Editing a nanobody against a bacterial GIY-YIG domain protein

A lone tyrosine, the only aromatic residue in the site, sits on a strand of the target, a bacterial GIY-YIG domain-containing protein. The site also takes in an alanine-rich helix and the end of the chain. The binder is a 120-residue nanobody, which meets it with three loops (CDR1, CDR2 and CDR3) and part of its framework.

Target sequence: MYYIYMLRCKDGSLYTGYTNDVAARLAKHQAGEAAKYTRAKLPVELVYQEEFESKSEAMKREAAIKKLSKREKEELVK

Starting nanobody: QVQLQESGGGLVQAGGSLRLSCAASGRTFNMLLMAWFRQTPGKEREFVAAILWSNNKTLYADSVKGRLTISRGNAKNTVSLQMNVLKPDDTAVYYCAAYYRSGRRVTSYWGQGTQVTVSS

The predicted pose of the binder on its target:
Amino acid sequence: MYYIYMLRCKDGSLYTGYTNDVAARLAKHQAGEAAKYTRAKLPVELVYQEEFESKSEAMKREAAIKKLSKREKEELVK
Amino acid sequence: QVQLQESGGGLVQAGGSLRLSCAASGRTFNMLLMAWFRQTPGKEREFVAAILWSNNKTLYADSVKGRLTISRGNAKNTVSLQMNVLKPDDTAVYYCAAYYRSGRRVTSYWGQGTQVTVSS
């Protein structure tokens, strides 16, 4: 299984990523070992995930979400 | 719904040990992970350790690697934090957190915290 996920950063911004293990990826973000963007804005909160059977579907969804406006992303996590 | 209770905090001399425990009650399904955070006054909560519910894999902040160990307890939805070779810099309120999946959302629940004080 593959997932897209969204993190609420300390400054209120949303980070989007994909992974095959959401819990492991969240823990890596919190430890400051995942992405420069989130490391600068710790702590982070996992607020959204969406499950896919294939990696390609998850990557496609991640790309689509990254094109959304901030308001549209906020609607997803409401 | 979900309630977390930390225990095991207290005053300890530098170089000493403590064992914290946390139990999550009220929900028995869809847990993703449990974690420990700590906070000193005037600073943001800082990650300490996590254990993944699916495979028991653990992750640690660099500042605590080799000294602190997170593990699942014998009771359902329980974790402990074995804290060895404690330093004054480890003084903080330690919070337990549990993360649950609810559909496409993730909800975190937090305990009230337990004080750990390490004297020099």
């Amino acid at each position: 299984m593959y997932y897209i996920y969204m993190l609420r950063c300390k400054d209120g911004s949303l980070y989007t990523g994909y992974t095959n293990d959401v819990a492991a990826r969240l823990a890596k973000h919190q430890a400051g070992e995942a992405a420069k963007y989130t490391r600068a804005k710790l702590p982070v909160e996992l607020v959204y995930q969406e499950e896919f059977e294939s990696k390609s579907e998850a990557m496609k969804r991640e790309a689509a979400i990254k094109k959304l406006s901030k308001r549209e992303k906020e609607e997803l996590v409401k | 719904q979900v309630q977390l209770q930390e225990s095991g905090g207290g005053l300890v001399q530098a170089g000493g040990s403590l064992r914290l425990s946390c139990a999550a009650s009220g929900r028995t399904f869809n847990m993703l992970l449990m974690a420990w955070f700590r906070q000193t006054p005037g600073k943001e909560r800082e990650f300490v350790a996590a254990i993944l519910w699916s495979n028991n894999k653990t992750l640690y902040a660099d500042s605590v690697k080799g000294r602190l160990t997170i593990s699942r307890g014998n009771a359902k939805n329980t974790v402990s934090l074995q804290m060895n070779v404690l330093k004054p810099d480890d003084t903080a309120v330690y919070y337990c957190a549990a993360y649950y999946r609810s559909g496409r959302r993730v909800t975190s629940y937090w305990g009230q915290g337990t004080q750990v004080t390490v004297s020099s």

Every structure here, and every gain, loss or tie, is a computed estimate rather than a measurement. Numbering runs sequentially along each chain, with no antibody scheme. All edits are to the nanobody, and each variant is made from and compared with the template, the best design so far.

Q: Arg105 in CDR3 lies against target Val77 and Lys78 and hydrogen-bonds to the backbone from Leu76 to Lys78. What does Arg105Ser do?

A: The calculation sees little difference, and the template stays. Serine only grazes target Val47 and Tyr48, so the arginine's hold on the chain end seems dispensable.

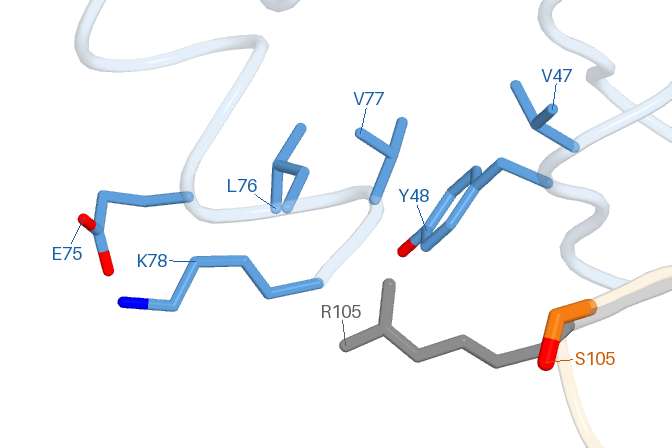
Arg105Ser near target Val47, Tyr48 and Leu76 to Lys78, with the old side chain gray, the new one orange and target residues blue. Each close-up shows one of several predicted models, with close polar atoms joined by dashes; only those that persist from model to model count as bonds in the text.

Q: Leu33 in CDR1 rests on Ala23 and Leu26 of the target helix. How does Leu33Ile compare?

A: It comes out about level and is not kept. Isoleucine touches the same residues, probably offering a similar nonpolar surface.

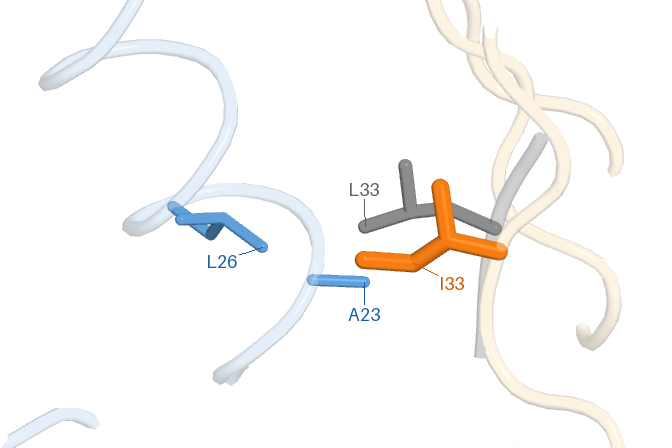
Leu33Ile beside target Ala23 and Leu26.

Q: Arg104 in CDR3 contacts target Tyr48, forms a salt bridge with Glu50, bonds backbone to backbone with Gln49 and sits near the like-charged Arg61. What happens when Arg104Pro is paired with Leu33Phe at the helix?

A: The pair is strongly favored by the calculation and becomes the template. The pose shifts, with Phe33 covering target Ala23, Leu26 and now Ala27, while Pro104 keeps only the backbone bond. Nanobody Leu32 and Val106 also reach the helix. A broad ring plausibly suits the flat surface that alanines leave, though neither edit is tested alone.

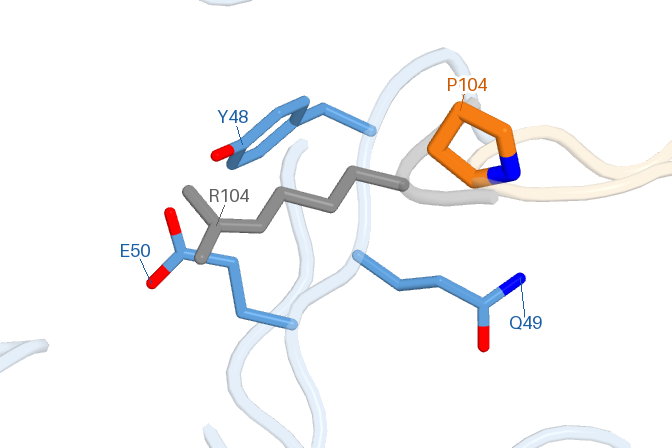
Arg104Pro beside target Tyr48, Gln49 and Glu50.

Q: Tyr99 in CDR3 now hydrogen-bonds to target Gln30. What comes of Tyr99Met?

A: The calculation strongly disfavors it and cannot place the binder reliably. Methionine lacks both the hydroxyl and the rigid ring, and either loss could matter.

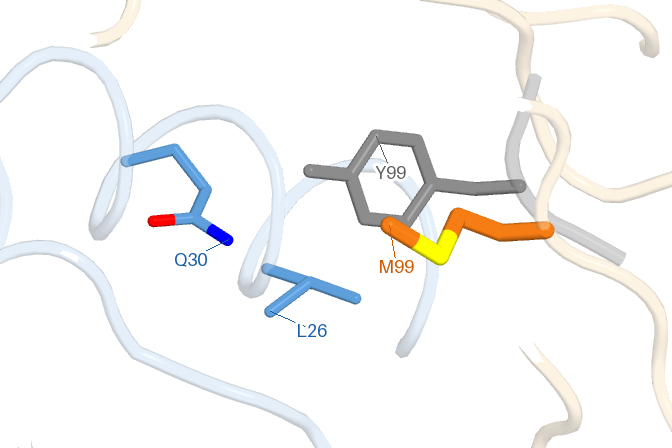
Tyr99Met near target Leu26 and Gln30.

Q: Phe33 spans target Ala23, Leu26 and Ala27. How does Phe33Val fare?

A: Valine is heavily disfavored, and no dependable pose emerges. It is nonpolar but probably too short to cover this patch.

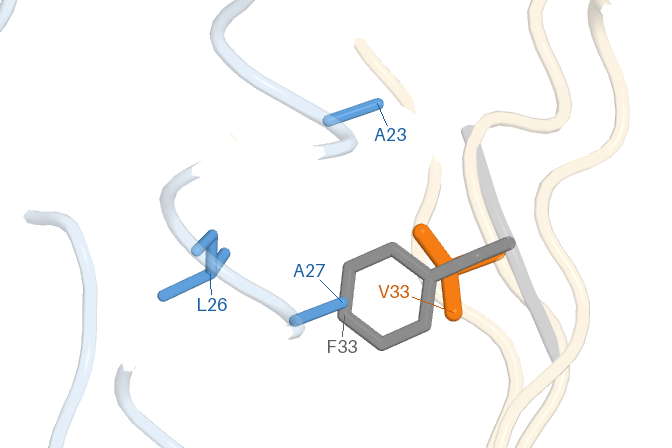
Phe33Val laid onto the template's pose, by target Ala23, Leu26 and Ala27.

Q: In CDR3, Gly103 brushes target Gln49, while Arg105 contacts Val47 and bonds to the Val77 backbone. What do Gly103Ser and Arg105Tyr do together?

A: They are disfavored by a wide margin. Ser103 makes no lasting contact, and Tyr105 lies against target Tyr48. The backbone bonds from nanobody Pro104 to target Gln49 and from nanobody Val106 to target Leu46 disappear. The loop may need a shape that glycine adopts more easily than serine.

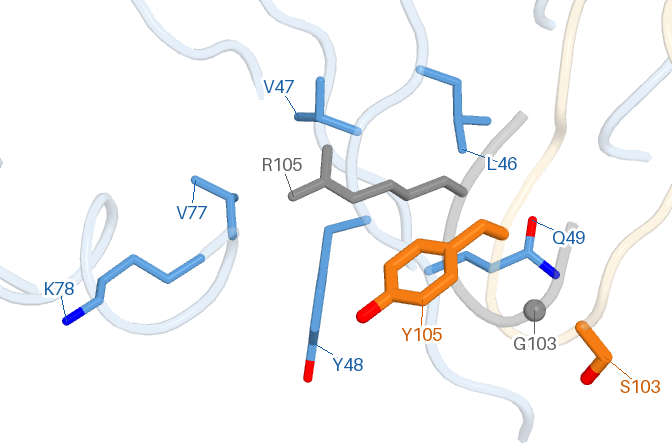
Gly103Ser and Arg105Tyr near target Leu46 to Gln49, Val77 and Lys78.

Q: Arg101 in CDR3 hydrogen-bonds to target Gln49. What if Arg101Glu accompanies Arg105Tyr, at the position touching target Val47 and Val77?

A: This variant is disfavored, so the template stands. Glu101 still bonds to target Gln49, and Tyr105 keeps the Val47 contact while bonding to the backbone of Lys78 in place of Val77. Such similar contacts do not explain the drop.

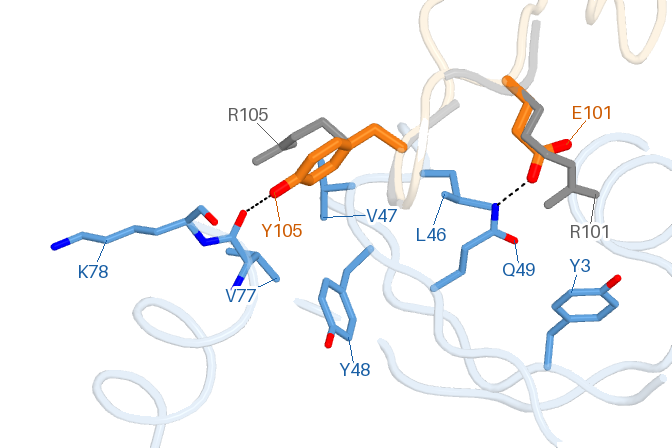
Arg101Glu and Arg105Tyr near target Val47, Gln49, Val77 and Lys78.

Q: Arg101 and Gly103 both meet target Gln49. What is the effect of Arg101Trp with Gly103Ser?

A: The calculation comes down strongly against them. Trp101 leans on target Gln49 without the hydrogen bond, and Ser103 finds no steady partner. The backbone bonds to target Leu46 and Gln49 vanish again, which casts suspicion on the shared serine without isolating it.

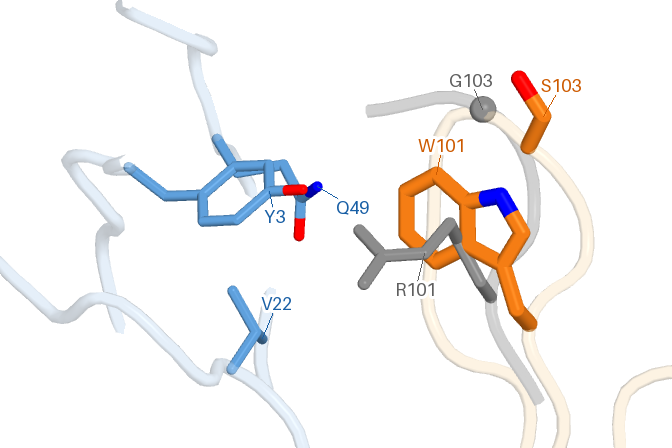
Arg101Trp and Gly103Ser near target Tyr3, Val22 and Gln49.

Q: With Gly103 beside target Gln49 and Arg105 at target Val47 and Val77, how do Gly103Thr and Arg105Trp perform?

A: They are strongly disfavored, leaving the binder's position uncertain. A branched residue in place of glycine could distort the loop, though the bulky tryptophan may share the blame.

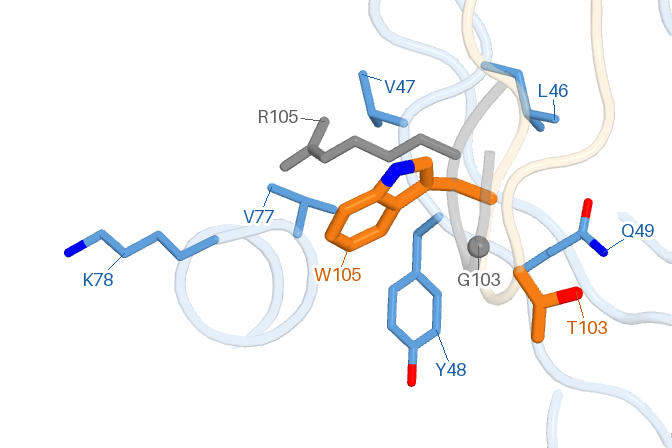
Gly103Thr and Arg105Trp near target Leu46 to Gln49, Val77 and Lys78.

Q: Phe33 covers the target helix, and Tyr99 bonds to its Gln30. What follows from Phe33Leu plus Tyr99Phe?

A: The calculation disfavors the combination. In a shifted pose, Leu33 only skims target Leu26, and Phe99, with no hydroxyl for Gln30, lies against target Glu45. Nanobody Leu32 and Phe47 lose helix contacts too. Both edits plausibly loosen the fit along the helix.

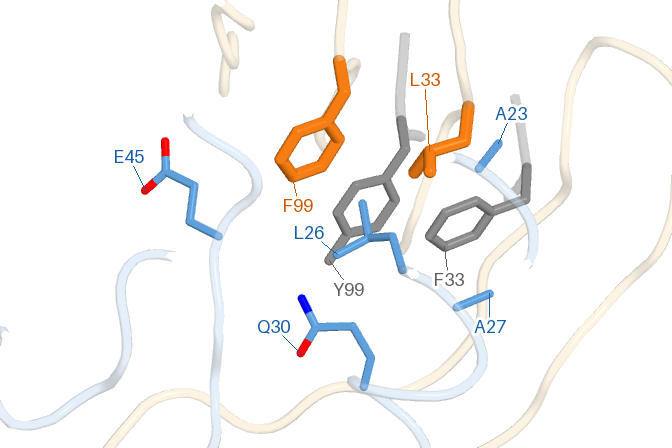
Phe33Leu and Tyr99Phe near target Ala23, Leu26, Ala27, Gln30 and Glu45.

Q: What does Phe33Lys do where the ring meets target Ala23, Leu26 and Ala27?

A: Lysine is sharply disfavored, and the complex cannot be modelled with confidence. These nonpolar residues offer its charge no partner, which likely makes burial costly.

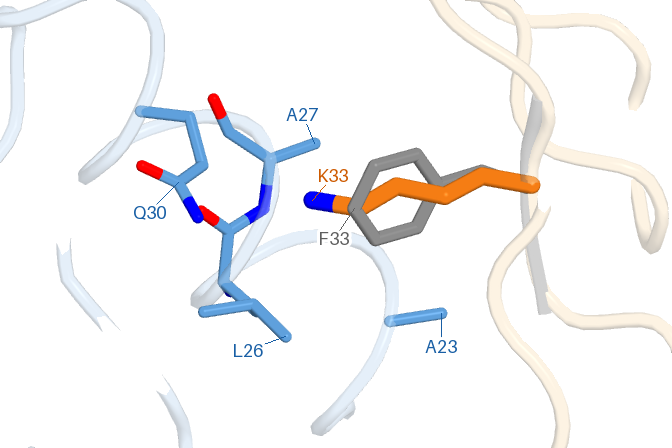
Phe33Lys laid onto the template's pose, by target Ala23, Leu26, Ala27 and Gln30.

Q: Leu32 in CDR1 touches target Ala23. How does Leu32Val turn out?

A: This small edit is strongly disfavored. The binder moves, leaving Val32 in faint contact with target Gln49. Nanobody Phe33 loses target Ala27, and framework Phe47 slips off target Gln30 and Ala31. Valine may be too short to keep this end of the interface in place.

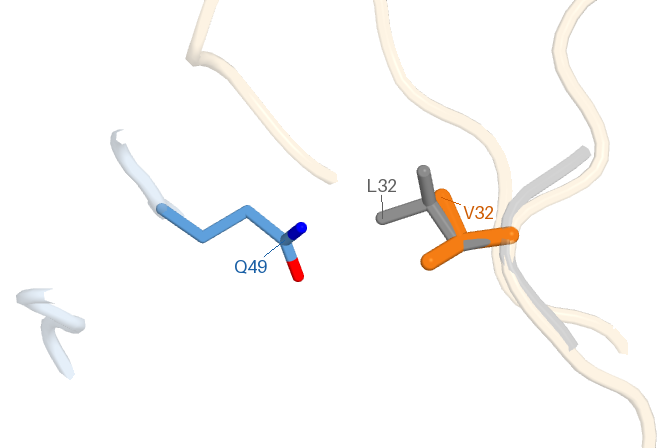
Leu32Val near target Gln49, with the old binder laid onto the new pose.

Q: Back at the ring over target Ala23, Leu26 and Ala27, what about Phe33Arg?

A: The calculation strongly disfavors arginine and settles on no trustworthy pose. As with lysine, length apparently cannot make up for a charge on this nonpolar patch.

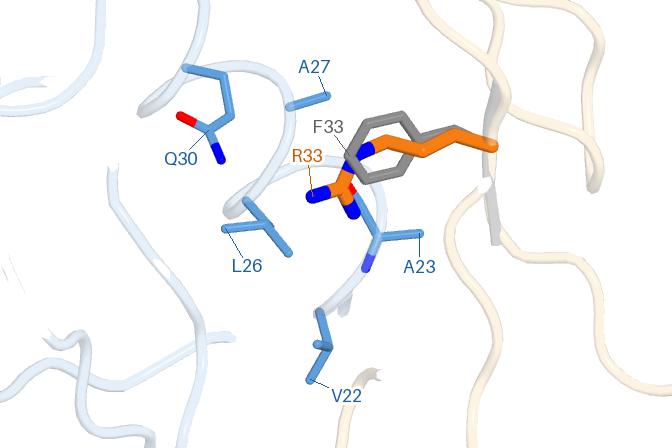
Phe33Arg laid onto the template's pose, by target Ala23, Leu26, Ala27 and Gln30.

Q: Leu59 in CDR2 lies against target Ala27 and Lys28. What does Leu59Glu change?

A: The result is roughly neutral, and the template is retained. The pose shifts, putting Glu59 against target Ala24 and near the like-charged Asp21. Nanobody Leu32 and Phe33 trade some helix contacts for strand contacts, so gains and losses may cancel.

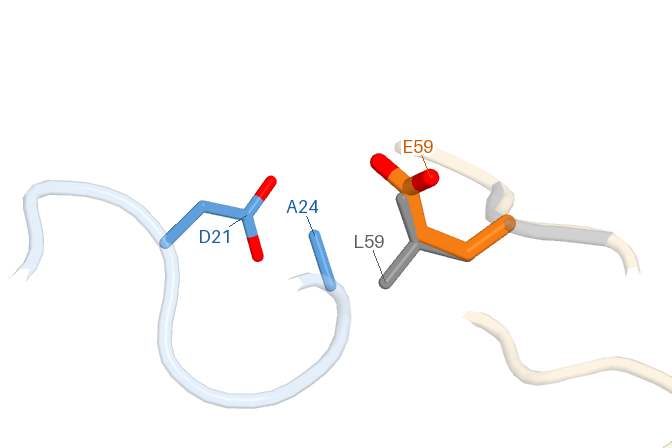
Leu59Glu near target Asp21 and Ala24, with the old binder laid onto the new pose.

Q: Leu32 touches target Ala23, and Arg101 bonds to target Gln49. How do Leu32Ile and Arg101Asp fare together?

A: The calculation strongly favors this variant, the new template. Both positions keep their partners. Nanobody Pro104 gains contact with target Tyr48 and further backbone bonding to Gln49, while framework Phe37 loses target Gln30. A short aspartate may seat CDR3 closer to the strand, but isoleucine's share cannot be separated.

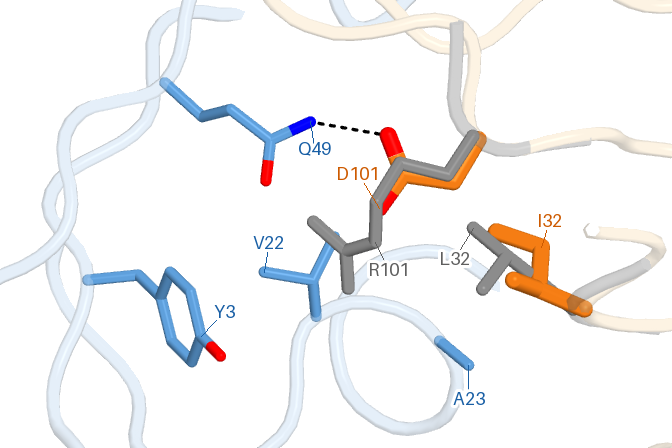
Leu32Ile and Arg101Asp near target Tyr3, Val22, Ala23 and Gln49.

Q: Pro104 now rests on target Tyr48 and bonds through its backbone to Gln49. What does the reversion Pro104Arg bring?

A: Arginine is favored by the calculation and carried forward. It keeps the Tyr48 contact and the backbone pairing with Gln49, and its reach adds a hydrogen bond to the target Lys78 backbone, a likely source of the gain. Nanobody Gly103 bonds to target Gln49, and Phe37 regains target Gln30. This hints that the earlier leap owed more to Phe33 than to proline, although the surrounding residues now differ.

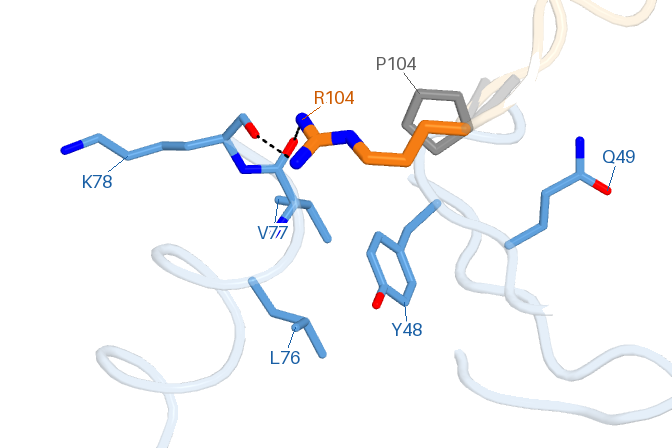
Pro104Arg near target Tyr48, Gln49 and Leu76 to Lys78.

Q: In CDR2, Leu52 touches target Ala24, and Leu59 touches Ala27 and Lys28. What results from Leu52Phe with Leu59Ile?

A: The pair is heavily disfavored. The pose changes, bringing Phe52 to target Val22 and Ala23, and Ile59 to Ala23, Leu26 and Ala27. Nanobody Ile32, Phe33 and Phe37 each lose a helix contact, so CDR2 may be crowding out better-suited residues.

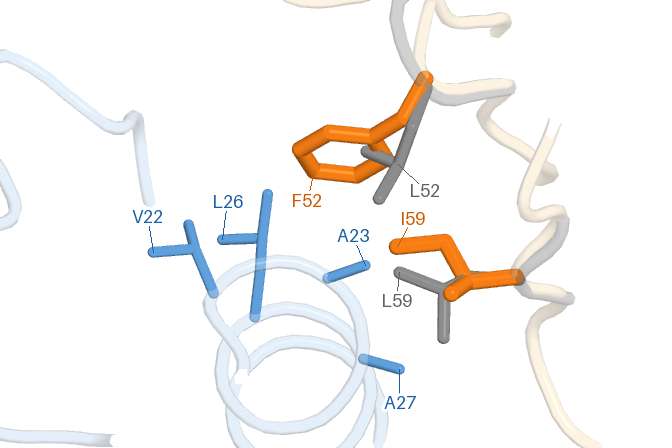
Leu52Phe and Leu59Ile near target Val22, Ala23, Leu26 and Ala27, with the old binder laid onto the new pose.

Q: Arg105 now contacts only target Val47. What does Arg105Leu do?

A: It is neither favored nor disfavored, and the template is unchanged. Leucine makes the same contact, suggesting that the charge adds little here.

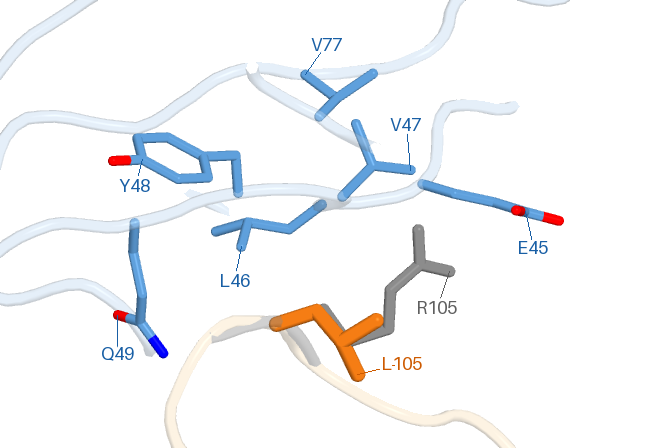
Arg105Leu beside target Glu45 to Gln49 and Val77.

Q: Leu52 meets target Ala24, while Tyr99 lies against target Leu26 and bonds to Gln30. How do Leu52Glu and Tyr99Lys fare?

A: Both together are strongly disfavored, with no reliable placement of the binder. Each brings a charge to a largely nonpolar surface, and either could be responsible.

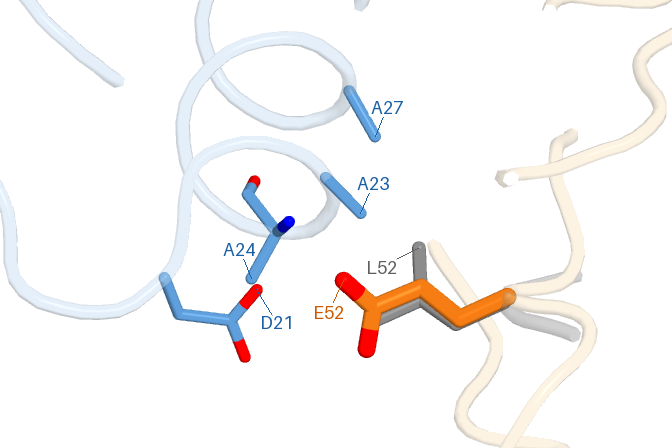
Leu52Glu laid onto the template's pose, near target Asp21, Ala23, Ala24 and Ala27.

The best design overall is the template carrying Leu32Ile, Leu33Phe and Arg101Asp, with Arg104 restored. The calculation favors it strongly over the start and models its interface with confidence.

Final nanobody: QVQLQESGGGLVQAGGSLRLSCAASGRTFNMIFMAWFRQTPGKEREFVAAILWSNNKTLYADSVKGRLTISRGNAKNTVSLQMNVLKPDDTAVYYCAAYYDSGRRVTSYWGQGTQVTVSS

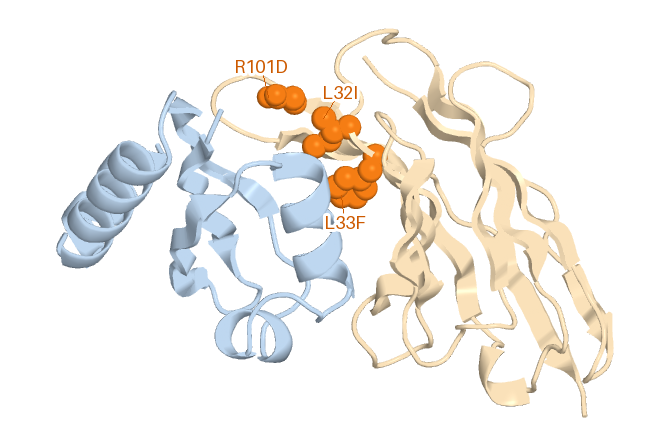
The final complex, with the target pale blue, the binder pale orange and side chains that differ from the start as orange spheres.

On the target helix, the predictions favor nonpolar cover: phenylalanine at nanobody position 33 over target Ala23, Leu26 and Ala27, isoleucine at 32, and leucine at 52. Tyrosine at 99 supplies a ring for target Leu26 and a hydroxyl for Gln30. The unedited framework adds Phe37 and Phe47 at target Gln30 and Ala31, with salt bridges from Glu44 to target Lys10 and from Lys65 to target Glu33.

Along the target strand, they favor a CDR3 that pairs backbone to backbone, through Arg104 with target Gln49 and Val106 with target Leu46, supported by aspartate at 101 and glycine at 103. Nanobody position 105 tolerates serine or leucine, and 59 tolerates glutamate with a change of pose.

The predictions advise against valine at nanobody positions 32 and 33, a charge at 33, and giving up Tyr99. Replacing Gly103 or Leu52, or putting an aromatic residue at 105, also looks risky, though those edits appear only in pairs.